# Minibinder design against a MarR family regulator

The target is a MarR family winged helix-turn-helix transcriptional regulator from *Bradyrhizobium jicamae*; the sequence shown may be one domain of it.

Target sequence: MSSRSDLIQELNVALRELSALSILHSQSVAHRIGLNASDLESLDLVCMCRVHTPTELMEQTGLTSGAITGVIDRLERKGYVVRKRDKIDRRKILLNATKRVQVDVEPLAEGMRKSVSAALGAHDTAALKTTLVVMIDLLDAARAAIRDLQVDPMAPRP

Starting binder sequence: SKEKIERLEEQLKKFIKEFIKSIKYIKANADDDDPFINEYRMKQLKQDYAALVFLFSIRLERAAQQ

Predicted complex (target, then binder):
């Protein structure tokens, strides 16, 4: 690198490439278990315990009611999700991920986790702390850029 | 800045409320035949919460220093 601006440019290229590889990895996992990428996204939300009902899944994915039913049916048919009646509000149906996710999906994702952890582990604590601060700054910058694209003074707000 | 700190604190409060709701759902529906999966879900949620709170604390400290 011959200059500061060259270094910043190289970092931008690396960030774009890392993002593209992360997407490819997720698509490869989905294909290995017979899901499309949208189905795996929905499964991940249920597994993270951030989504508990079909309505919450609709809100988080932006999918229509009919599309959500299809996603849940496919996940249930594959044995990854079950529908259960909520013990608190028996009118509600809850979505629970099954043990089969740990058997089928977690091993496929573990390789990436281990590879990233090993790469990070090759650096000393001072370098990791500096990297974390830079990553937080980049995440904040990305959130601001996304917010600017979503803001339209003439449009209704969500 | 003061406005940024207030925005971050509001985001953190919302996230904490979401985590508490999720903990309640996991506990209320934890009496199926597989207590291992329920423990795993609770562990994952708690680890995610701890990591998020840590990142928010860093962001709040940096905002306060500006």

Every structure and binding outcome here is a computed estimate, not a measurement, and would need experiments to confirm it.

## Trial 1: Ser22Ala, Phe36Gly and Phe54Glu

The parent, meaning the best design so far, was the starting sequence. Together, these changes seem to leave predicted affinity intact. Ser22 sits on the binder's first helix, Phe36 and Phe54 on its second. The parent had no dependable modelled placement, so its contacts cannot be described. In the new model, Ala22 lightly touched target Cys49 and His52, while Gly36 and Glu54 made no lasting contact. Two aromatic rings had gone and little visible contact had replaced them. The parent stayed as it was.

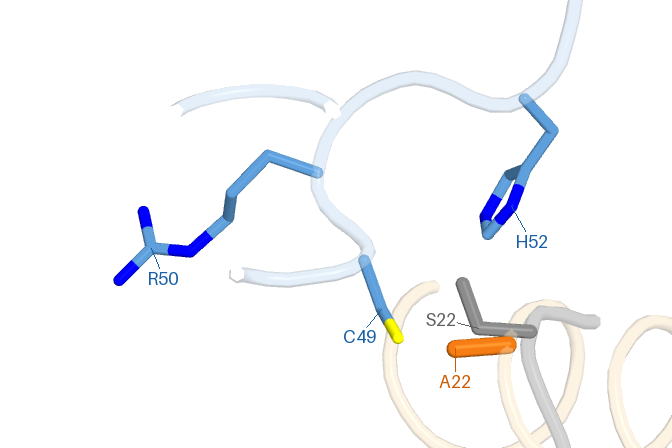
Close-up of Ser22Ala near target residues Cys49, Arg50 and His52, with the old side chain in gray, the new one in orange and the target's residues in blue. Dashes in these pictures mark polar contacts in a single prediction; the text follows the consensus of the predictions, so the two can differ.

## Trial 2: Tyr40Gln

If I had to sum up Tyr40Gln in a word, it'd be neutral, as far as the predictions go. Position 40 lies on the binder's second helix, and the change swapped an aromatic ring for a smaller, polar amide. Neither version could be placed reliably against the target, so the contacts offer no explanation. The starting sequence remained the parent.

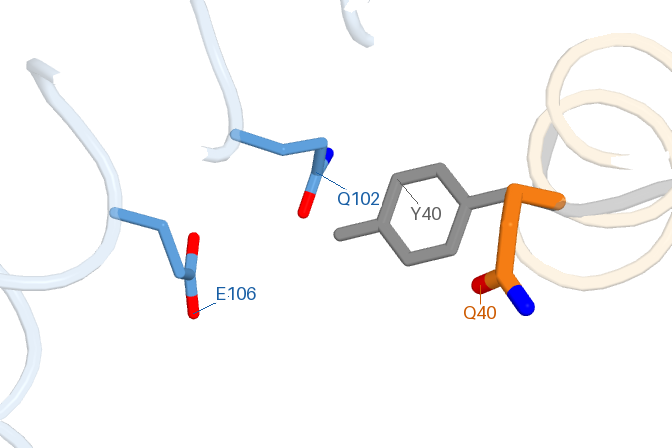
Close-up of Tyr40Gln with target residues Gln102 and Glu106.

## Trial 3: Ile37Phe, Tyr40Trp and Leu55Ile

Our model suggests that this trio enhances recognition of the target. All three positions are on the binder's second helix. The parent's contacts were still unknown, but the new ones could be read. Phe37 lay against target Cys47, Ala97, Thr98, Lys99 and Gln102. Trp40 covered target Cys47, Met48, Gln102 and Glu106, and Ile55 met target Ile136. The likely reason is that two large aromatic side chains offered broad nonpolar surface, though the trial cannot divide the credit. All three changes were carried into the new parent.

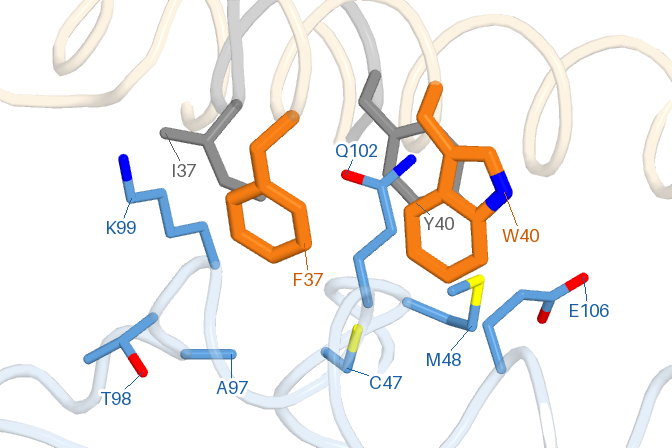
Close-up of Ile37Phe and Tyr40Trp with target residues Cys47, Met48, Ala97, Thr98, Lys99, Gln102 and Glu106.

## Trial 4: Phe19Tyr, Phe36Gly and Leu45Ile

As a group, these changes seem to enhance predicted affinity. Position 19, on the first helix, had no lasting target contact before or after. On the second helix, Phe36 had rested against target Gln102, and Gly36 only grazed it. Leu45 had touched target Met48 lightly, whereas Ile45 made firmer contact. That nonpolar pairing is the one visible gain and may have helped, but the trial does not isolate it. All three changes joined the parent.

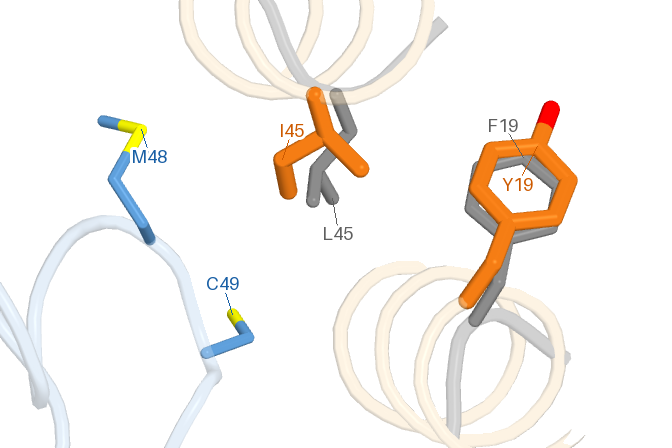
Close-up of Leu45Ile and Phe19Tyr with target residues Met48 and Cys49.

## Trial 5: Ser22Ala

If I had to sum up Ser22Ala in a word, it'd be better, by prediction. This time the change was made alone. In the parent, Ser22 rested against target Cys49 and its side chain hydrogen-bonded to that residue's backbone. Ala22 kept the packing and lost the bond. A plausible reason is that a small nonpolar side chain suits this close contact better than a hydroxyl, which must give up water to fit there. Ala22 was carried forward.

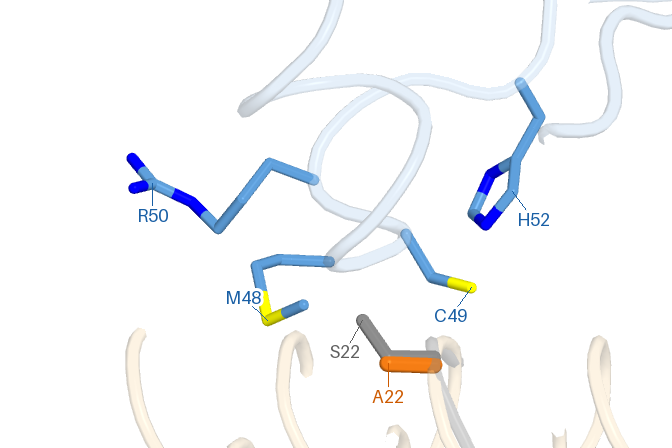
Close-up of Ser22Ala with target residues Met48, Cys49, Arg50 and His52.

## Trial 6: Phe37Tyr, Arg41Phe and Arg62His

Our model suggests that this combination greatly hinders recognition of the target. In the parent, Phe37 filled its site beside target Cys47, Ala97, Thr98, Lys99 and Gln102. Arg41 packed against target Cys47, bonded to its backbone and also bonded to target Asn96. Arg62, further along the second helix, met target Val133 and formed a salt bridge with target Asp137. The new version had no reliable placement, so its contacts are unknown. Losing the two arginines may have cost polar and charged partnerships, but the three effects cannot be separated. The parent was kept.

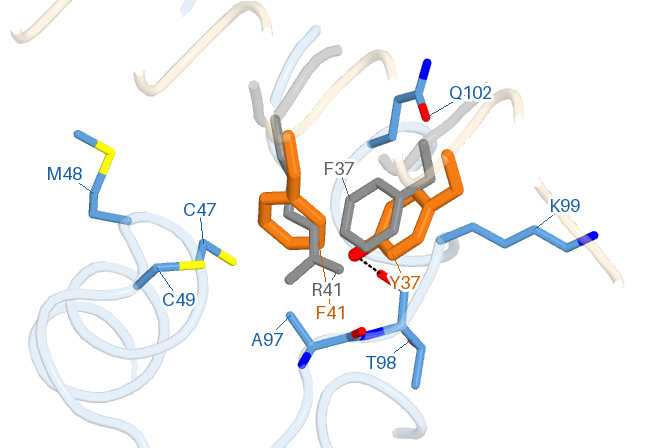
Close-up of Phe37Tyr and Arg41Phe with target residues Cys47, Met48, Cys49, Ala97, Thr98, Lys99 and Gln102.

## Trial 7: Leu8Ile, Ala28Thr, Asn29Gln and Gln65Glu

Together, these changes seem to enhance predicted affinity. Positions 8 and 65, near the binder's two ends, had no lasting target contact in either version. At the end of the first helix, Thr28 gained a light touch on target Lys87. Asn29 had only brushed target Lys84 and Asn96. Gln29 packed against target Asp86, Lys87 and Leu94, and hydrogen-bonded to Asp86 and to the backbone of Lys87; its own backbone bonded to Lys84. Nearby, binder Asp31 gained a salt bridge with target Lys87, while Arg41 lost its contacts with target Cys47. Glutamine's extra length probably helped it reach more of the target, though the changes came as a set. All four were carried forward.

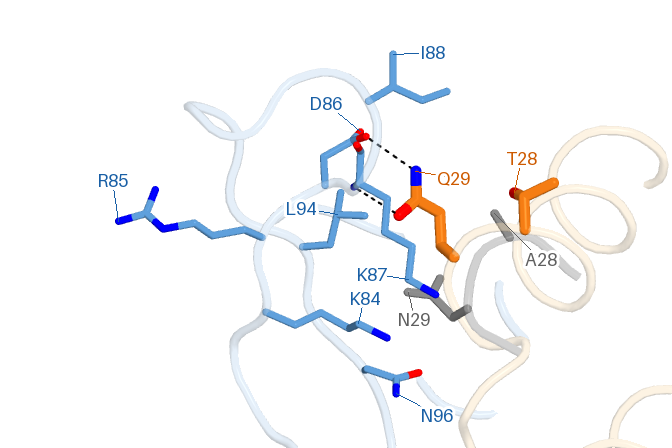
Close-up of Asn29Gln and Ala28Thr with target residues Lys84, Arg85, Asp86, Lys87, Ile88, Leu94 and Asn96.

## Trial 8: Tyr25Phe, Asp33Gln and Trp40Tyr

If I had to sum up this trio in a word, it'd be neutral, by prediction. On the first helix, Tyr25 had packed against target Cys49, His52 and Asn96, with a hydrogen bond to Asn96. Phe25 kept the packing, added target Leu94 and lost the bond. In the loop, Gln33 exchanged a bond to target Asn96 for contact with target Thr98. Tyr40 kept target Gln102 and Glu106 but let go of Cys47 and Met48. Binder Asp32 picked up a bond to target Asn96, which may have offset some losses. The parent did not change.

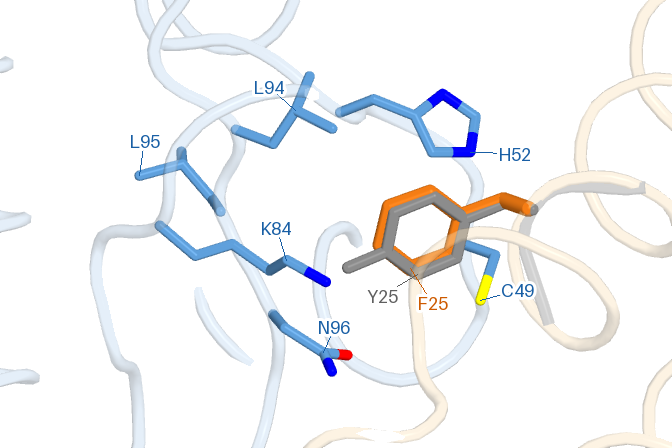
Close-up of Tyr25Phe with target residues Cys49, His52, Lys84, Leu94, Leu95 and Asn96.

## Trial 9: Lys21Arg, Tyr25Asn, Ala30Ser and Ile55Arg

Our model suggests that this set greatly hinders recognition of the target. Arg21 kept the parent's packing against target His52 and its salt bridge with target Glu56. Asn25 held on to target His52 but lost Cys49 and Asn96. Ser30, in the loop, brushed target Lys87 instead of Lys84 and Asn96. Arg55 still met target Ile136, but now sat near target Arg143. That closeness of like charges, along with the lost ring at 25, probably hurt; their shares are unknown. Binder Asp33 also lost its bond to target Asn96. The parent stood.

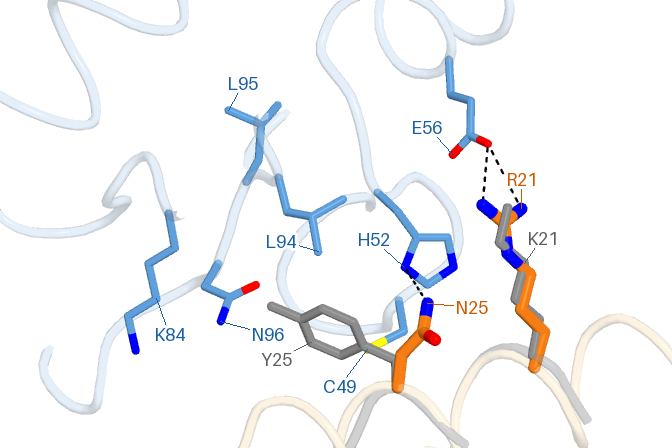
Close-up of Tyr25Asn and Lys21Arg with target residues Cys49, His52, Glu56, Lys84, Leu94, Leu95 and Asn96.

## Trial 10: Tyr25His, Gln44Met and Leu60Ile

These changes together seem to diminish predicted affinity. His25 kept its packing against target His52 and its bond to target Asn96, but lost contact with target Cys49. On the second helix, Met44 touched target Met48 more lightly than Gln44 had. Position 60 had no lasting target contact in either version. Binder Gln29 also let go of target Lys84 and Asp86, gaining a bond to target Asn96. Histidine's smaller, more polar ring may suit the Cys49 side of the site less well. The parent was retained.

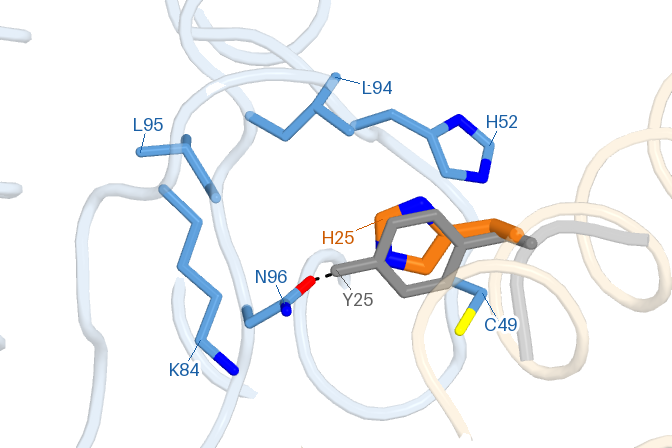
Close-up of Tyr25His with target residues Cys49, His52, Lys84, Leu94, Leu95 and Asn96.

## Trial 11: Ala22Val, Tyr25Thr, Gln29Thr and Asp32Tyr

If I had to sum up this set in a word, it'd be worse, and by a large predicted margin. Val22 still met target Cys49. Thr25 kept target Cys49 and His52 but lost Asn96. Thr29 gave up the parent's contacts with target Lys84, Asp86, Lys87 and Leu94, and packed only against Asn96. In the loop, Tyr32 rested on target Lys84 but could not replace the salt bridges Asp32 had made with target Lys84 and Lys87. Losing that negative charge beside two lysines is a likely part of the cost. The parent was unchanged.

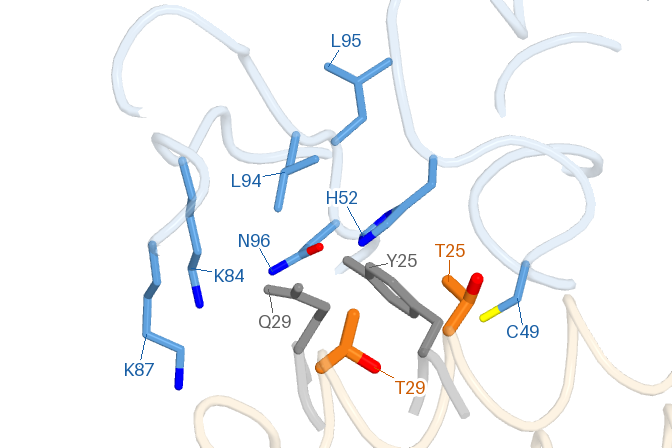
Close-up of Gln29Thr and Tyr25Thr with target residues Cys49, His52, Lys84, Lys87, Leu94, Leu95 and Asn96.

## Trial 12: Tyr25His, Asp33Val and Arg41Gln

Our model suggests that this trio hinders recognition of the target. His25 again kept target His52 and the bond to Asn96 while losing Cys49. Val33 only grazed target Asn96 and Ala97, where Asp33 had bonded to Asn96. Gln41 exchanged packing against target Cys49 for a bond to the backbone of Cys47. Binder Gln29 lost its contacts with target Lys84 and Asp86. Valine's nonpolar side chain cannot replace aspartate's hydrogen bond, which may explain part of the drop. The parent stayed in place.

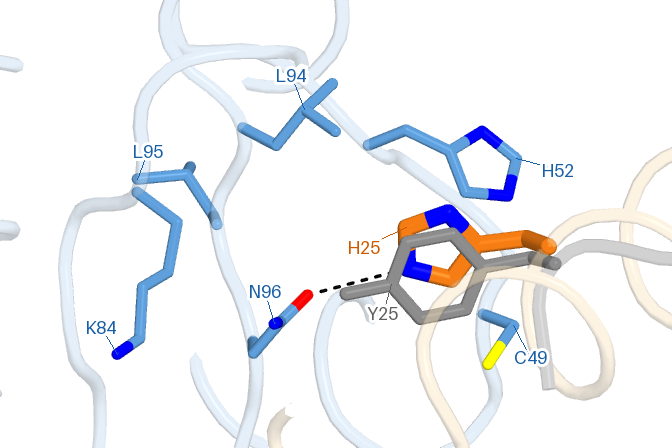
Close-up of Tyr25His with target residues Cys49, His52, Lys84, Leu94, Leu95 and Asn96.

## Trial 13: Tyr25His, Ile26Leu and Arg41Gln

These three changes seem to diminish predicted affinity. His25 met target His52 and Leu94 and kept the bond to Asn96, but lost Cys49. Its neighbor Leu26 still packed against target Cys49, as Ile26 had. Gln41 again bonded to the backbone of target Cys47 and no longer rested on Cys49. Binder Gln29 once more lost target Lys84 and Asp86. The reduced contact with Cys49 may matter, but the trial cannot separate positions 25 and 41. The parent was kept.

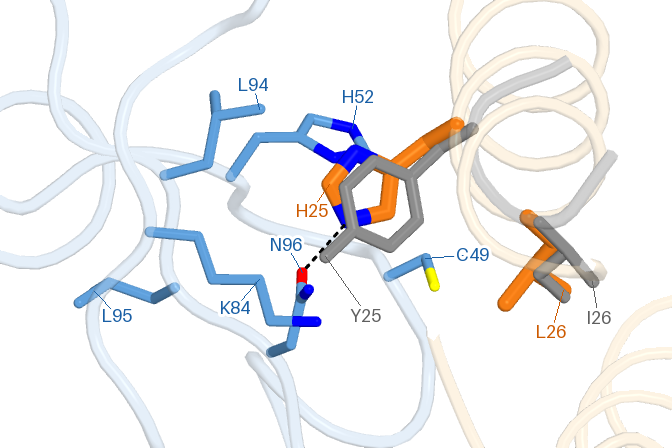
Close-up of Tyr25His and Ile26Leu with target residues Cys49, His52, Lys84, Leu94, Leu95 and Asn96.

## Trial 14: Phe37Leu

If I had to sum up Phe37Leu in a word, it'd be worse, with a large predicted loss. Phe37 had packed firmly against target Cys47, Ala97, Thr98, Lys99 and Gln102. Leu37 lost Cys47 and touched the other four only lightly. Binder Arg41 gained bonds to the backbones of target Cys47 and Ala97, but these evidently did not compensate. Leucine is smaller and has no aromatic ring, so it probably left this site poorly filled. With no other change present, the predicted loss belongs to position 37. The parent remained.

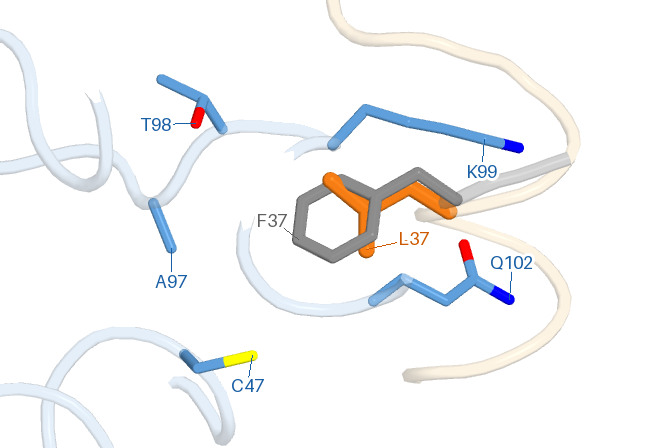
Close-up of Phe37Leu with target residues Cys47, Ala97, Thr98, Lys99 and Gln102.

## Trial 15: Arg41Gln, Ile45Val and Arg62Gln

Our model suggests that this trio greatly hinders recognition of the target. Gln41 exchanged contact with target Cys49 for a bond to the backbone of Cys47. Val45, one carbon shorter than isoleucine, kept target Met48 but lost Cys49. Gln62 bonded to target Asp137 but lost Val133. A neutral glutamine cannot form the salt bridge Arg62 had made with Asp137, a probable part of the loss. Binder Tyr25 and Gln29 also lost contacts. The parent was unchanged.

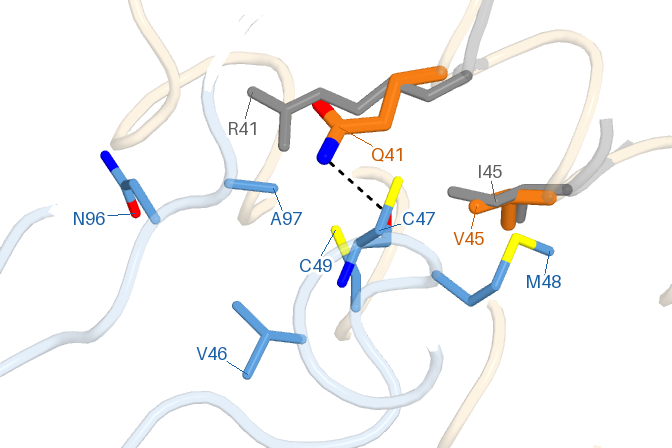
Close-up of Arg41Gln and Ile45Val with target residues Val46, Cys47, Met48, Cys49, Asn96 and Ala97.

## Trial 16: Gln29Asp, Asp33Gln and Trp40Lys

Together, these changes seem to diminish predicted affinity by a large amount. Asp29 formed a salt bridge with target Lys84 and a bond to target Asn96, but gave up Asp86, Lys87 and Leu94. Gln33 only grazed target Ala97. Lys40 brushed target Gln102 and lost Cys47, Met48 and Glu106. A charged, flexible lysine is probably a poor substitute for tryptophan's broad ring beside Cys47 and Met48, though the other changes may have contributed. The parent stood.

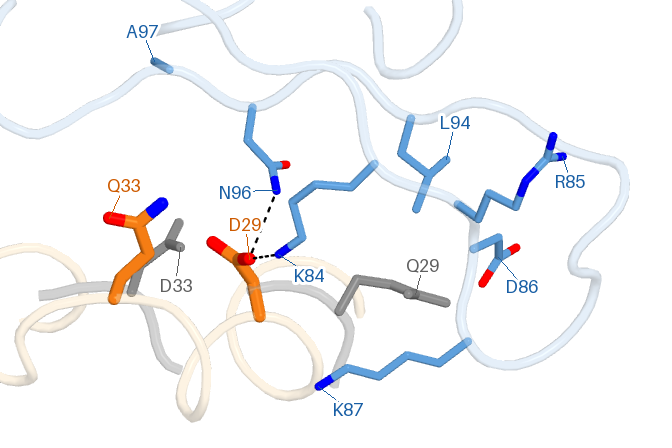
Close-up of Gln29Asp and Asp33Gln with target residues Lys84, Arg85, Asp86, Lys87, Leu94, Asn96 and Ala97.

## Trial 17: Tyr25Phe, Gln29Asp and Leu52Gln

If I had to sum up this trio in a word, it'd be neutral, by prediction. Phe25 kept the packing against target Cys49, His52 and Asn96 without the bond to Asn96. Asp29 kept its backbone bond to target Lys84 and its contact with Leu94, but lost Lys87 and sat near the like charge of target Asp86. Position 52 had no lasting target contact in either version. Retaining the aromatic ring at 25 may have helped; the contacts do not explain why the losses at 29 cost so little. The parent was retained.

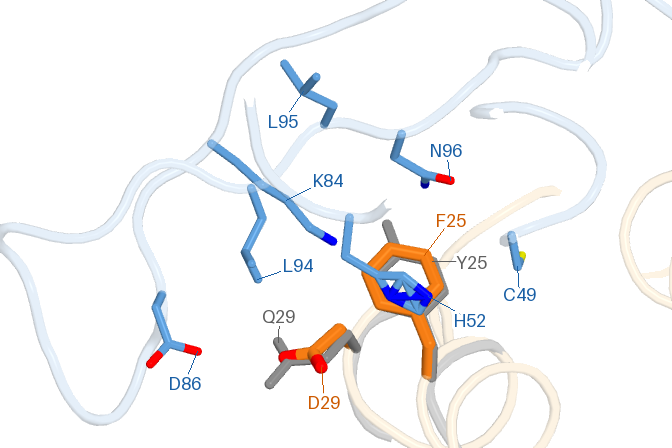
Close-up of Gln29Asp and Tyr25Phe with target residues Cys49, His52, Lys84, Asp86, Leu94, Leu95 and Asn96.

## Trial 18: Arg7Tyr, Gln29Gly, Gln44His and Arg59Tyr

Our model suggests that this set greatly hinders recognition of the target. Tyr7 still packed against target Arg147, without arginine's like charge. Gly29 lost all lasting target contact. His44 touched target Met48 and Glu106 lightly, where Gln44 had packed against Met48. Tyr59 kept target Ile136 and Asp140, bonding to the backbone of Asp140, but lost Arg143 and the salt bridge with Asp140. Glycine's missing side chain and the lost charge at 59 are both plausible causes. The parent was kept.

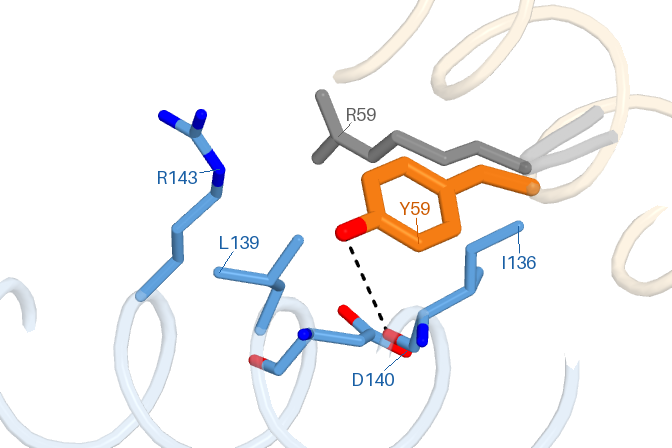
Close-up of Arg59Tyr with target residues Ile136, Leu139, Asp140 and Arg143.

## The resulting design

The best design was the one reached in trial 7, predicted to be far better than the starting sequence, with a confidently modelled interface.

Final binder sequence: SKEKIERIEEQLKKFIKEYIKAIKYIKTQADDDDPGFNEWRMKQIKQDYAALVFIFSIRLERAAEQ

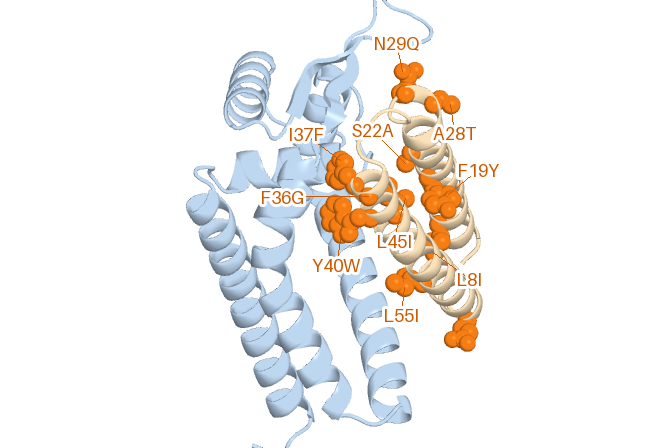
The whole final complex, with the target in pale blue, the binder in pale orange and the side chains that differ from the start shown as orange spheres.

## What this target wants from a binder

The predictions favor an aromatic core on the second helix. Position 37 has the clearest evidence: phenylalanine fills the site around target Cys47, Ala97, Thr98, Lys99 and Gln102, and leucine alone was much worse. Tryptophan at 40 covers target Cys47 and Met48; tyrosine appeared in a neutral set, lysine in a much worse one.

On the first helix, position 22 favors a small nonpolar side chain against target Cys49, as the single change to alanine showed. Position 25 favors an aromatic ring: phenylalanine appeared only in neutral sets, while histidine, asparagine and threonine appeared only in worse ones. Glutamine at 29 makes the widest contacts, but aspartate gave mixed results in company, so that preference is less certain.

Charge should match the surface. Acidic loop residues at 31, 32 and 34 face target Lys84, Lys87 and Lys99, while Asp33 bonds to target Asn96. Arg59 and Arg62 pair with target Asp140 and Asp137. Isoleucines at 45 and 55 suit target Met48 and Ile136.

The predictions advise against shrinking Phe37, and urge caution over losing the ring at 25 or 40, removing the acids facing the lysines, or placing a positive charge at 55 near target Arg143. Except at positions 22 and 37, these lessons rest on changes made together, and each deserves testing alone.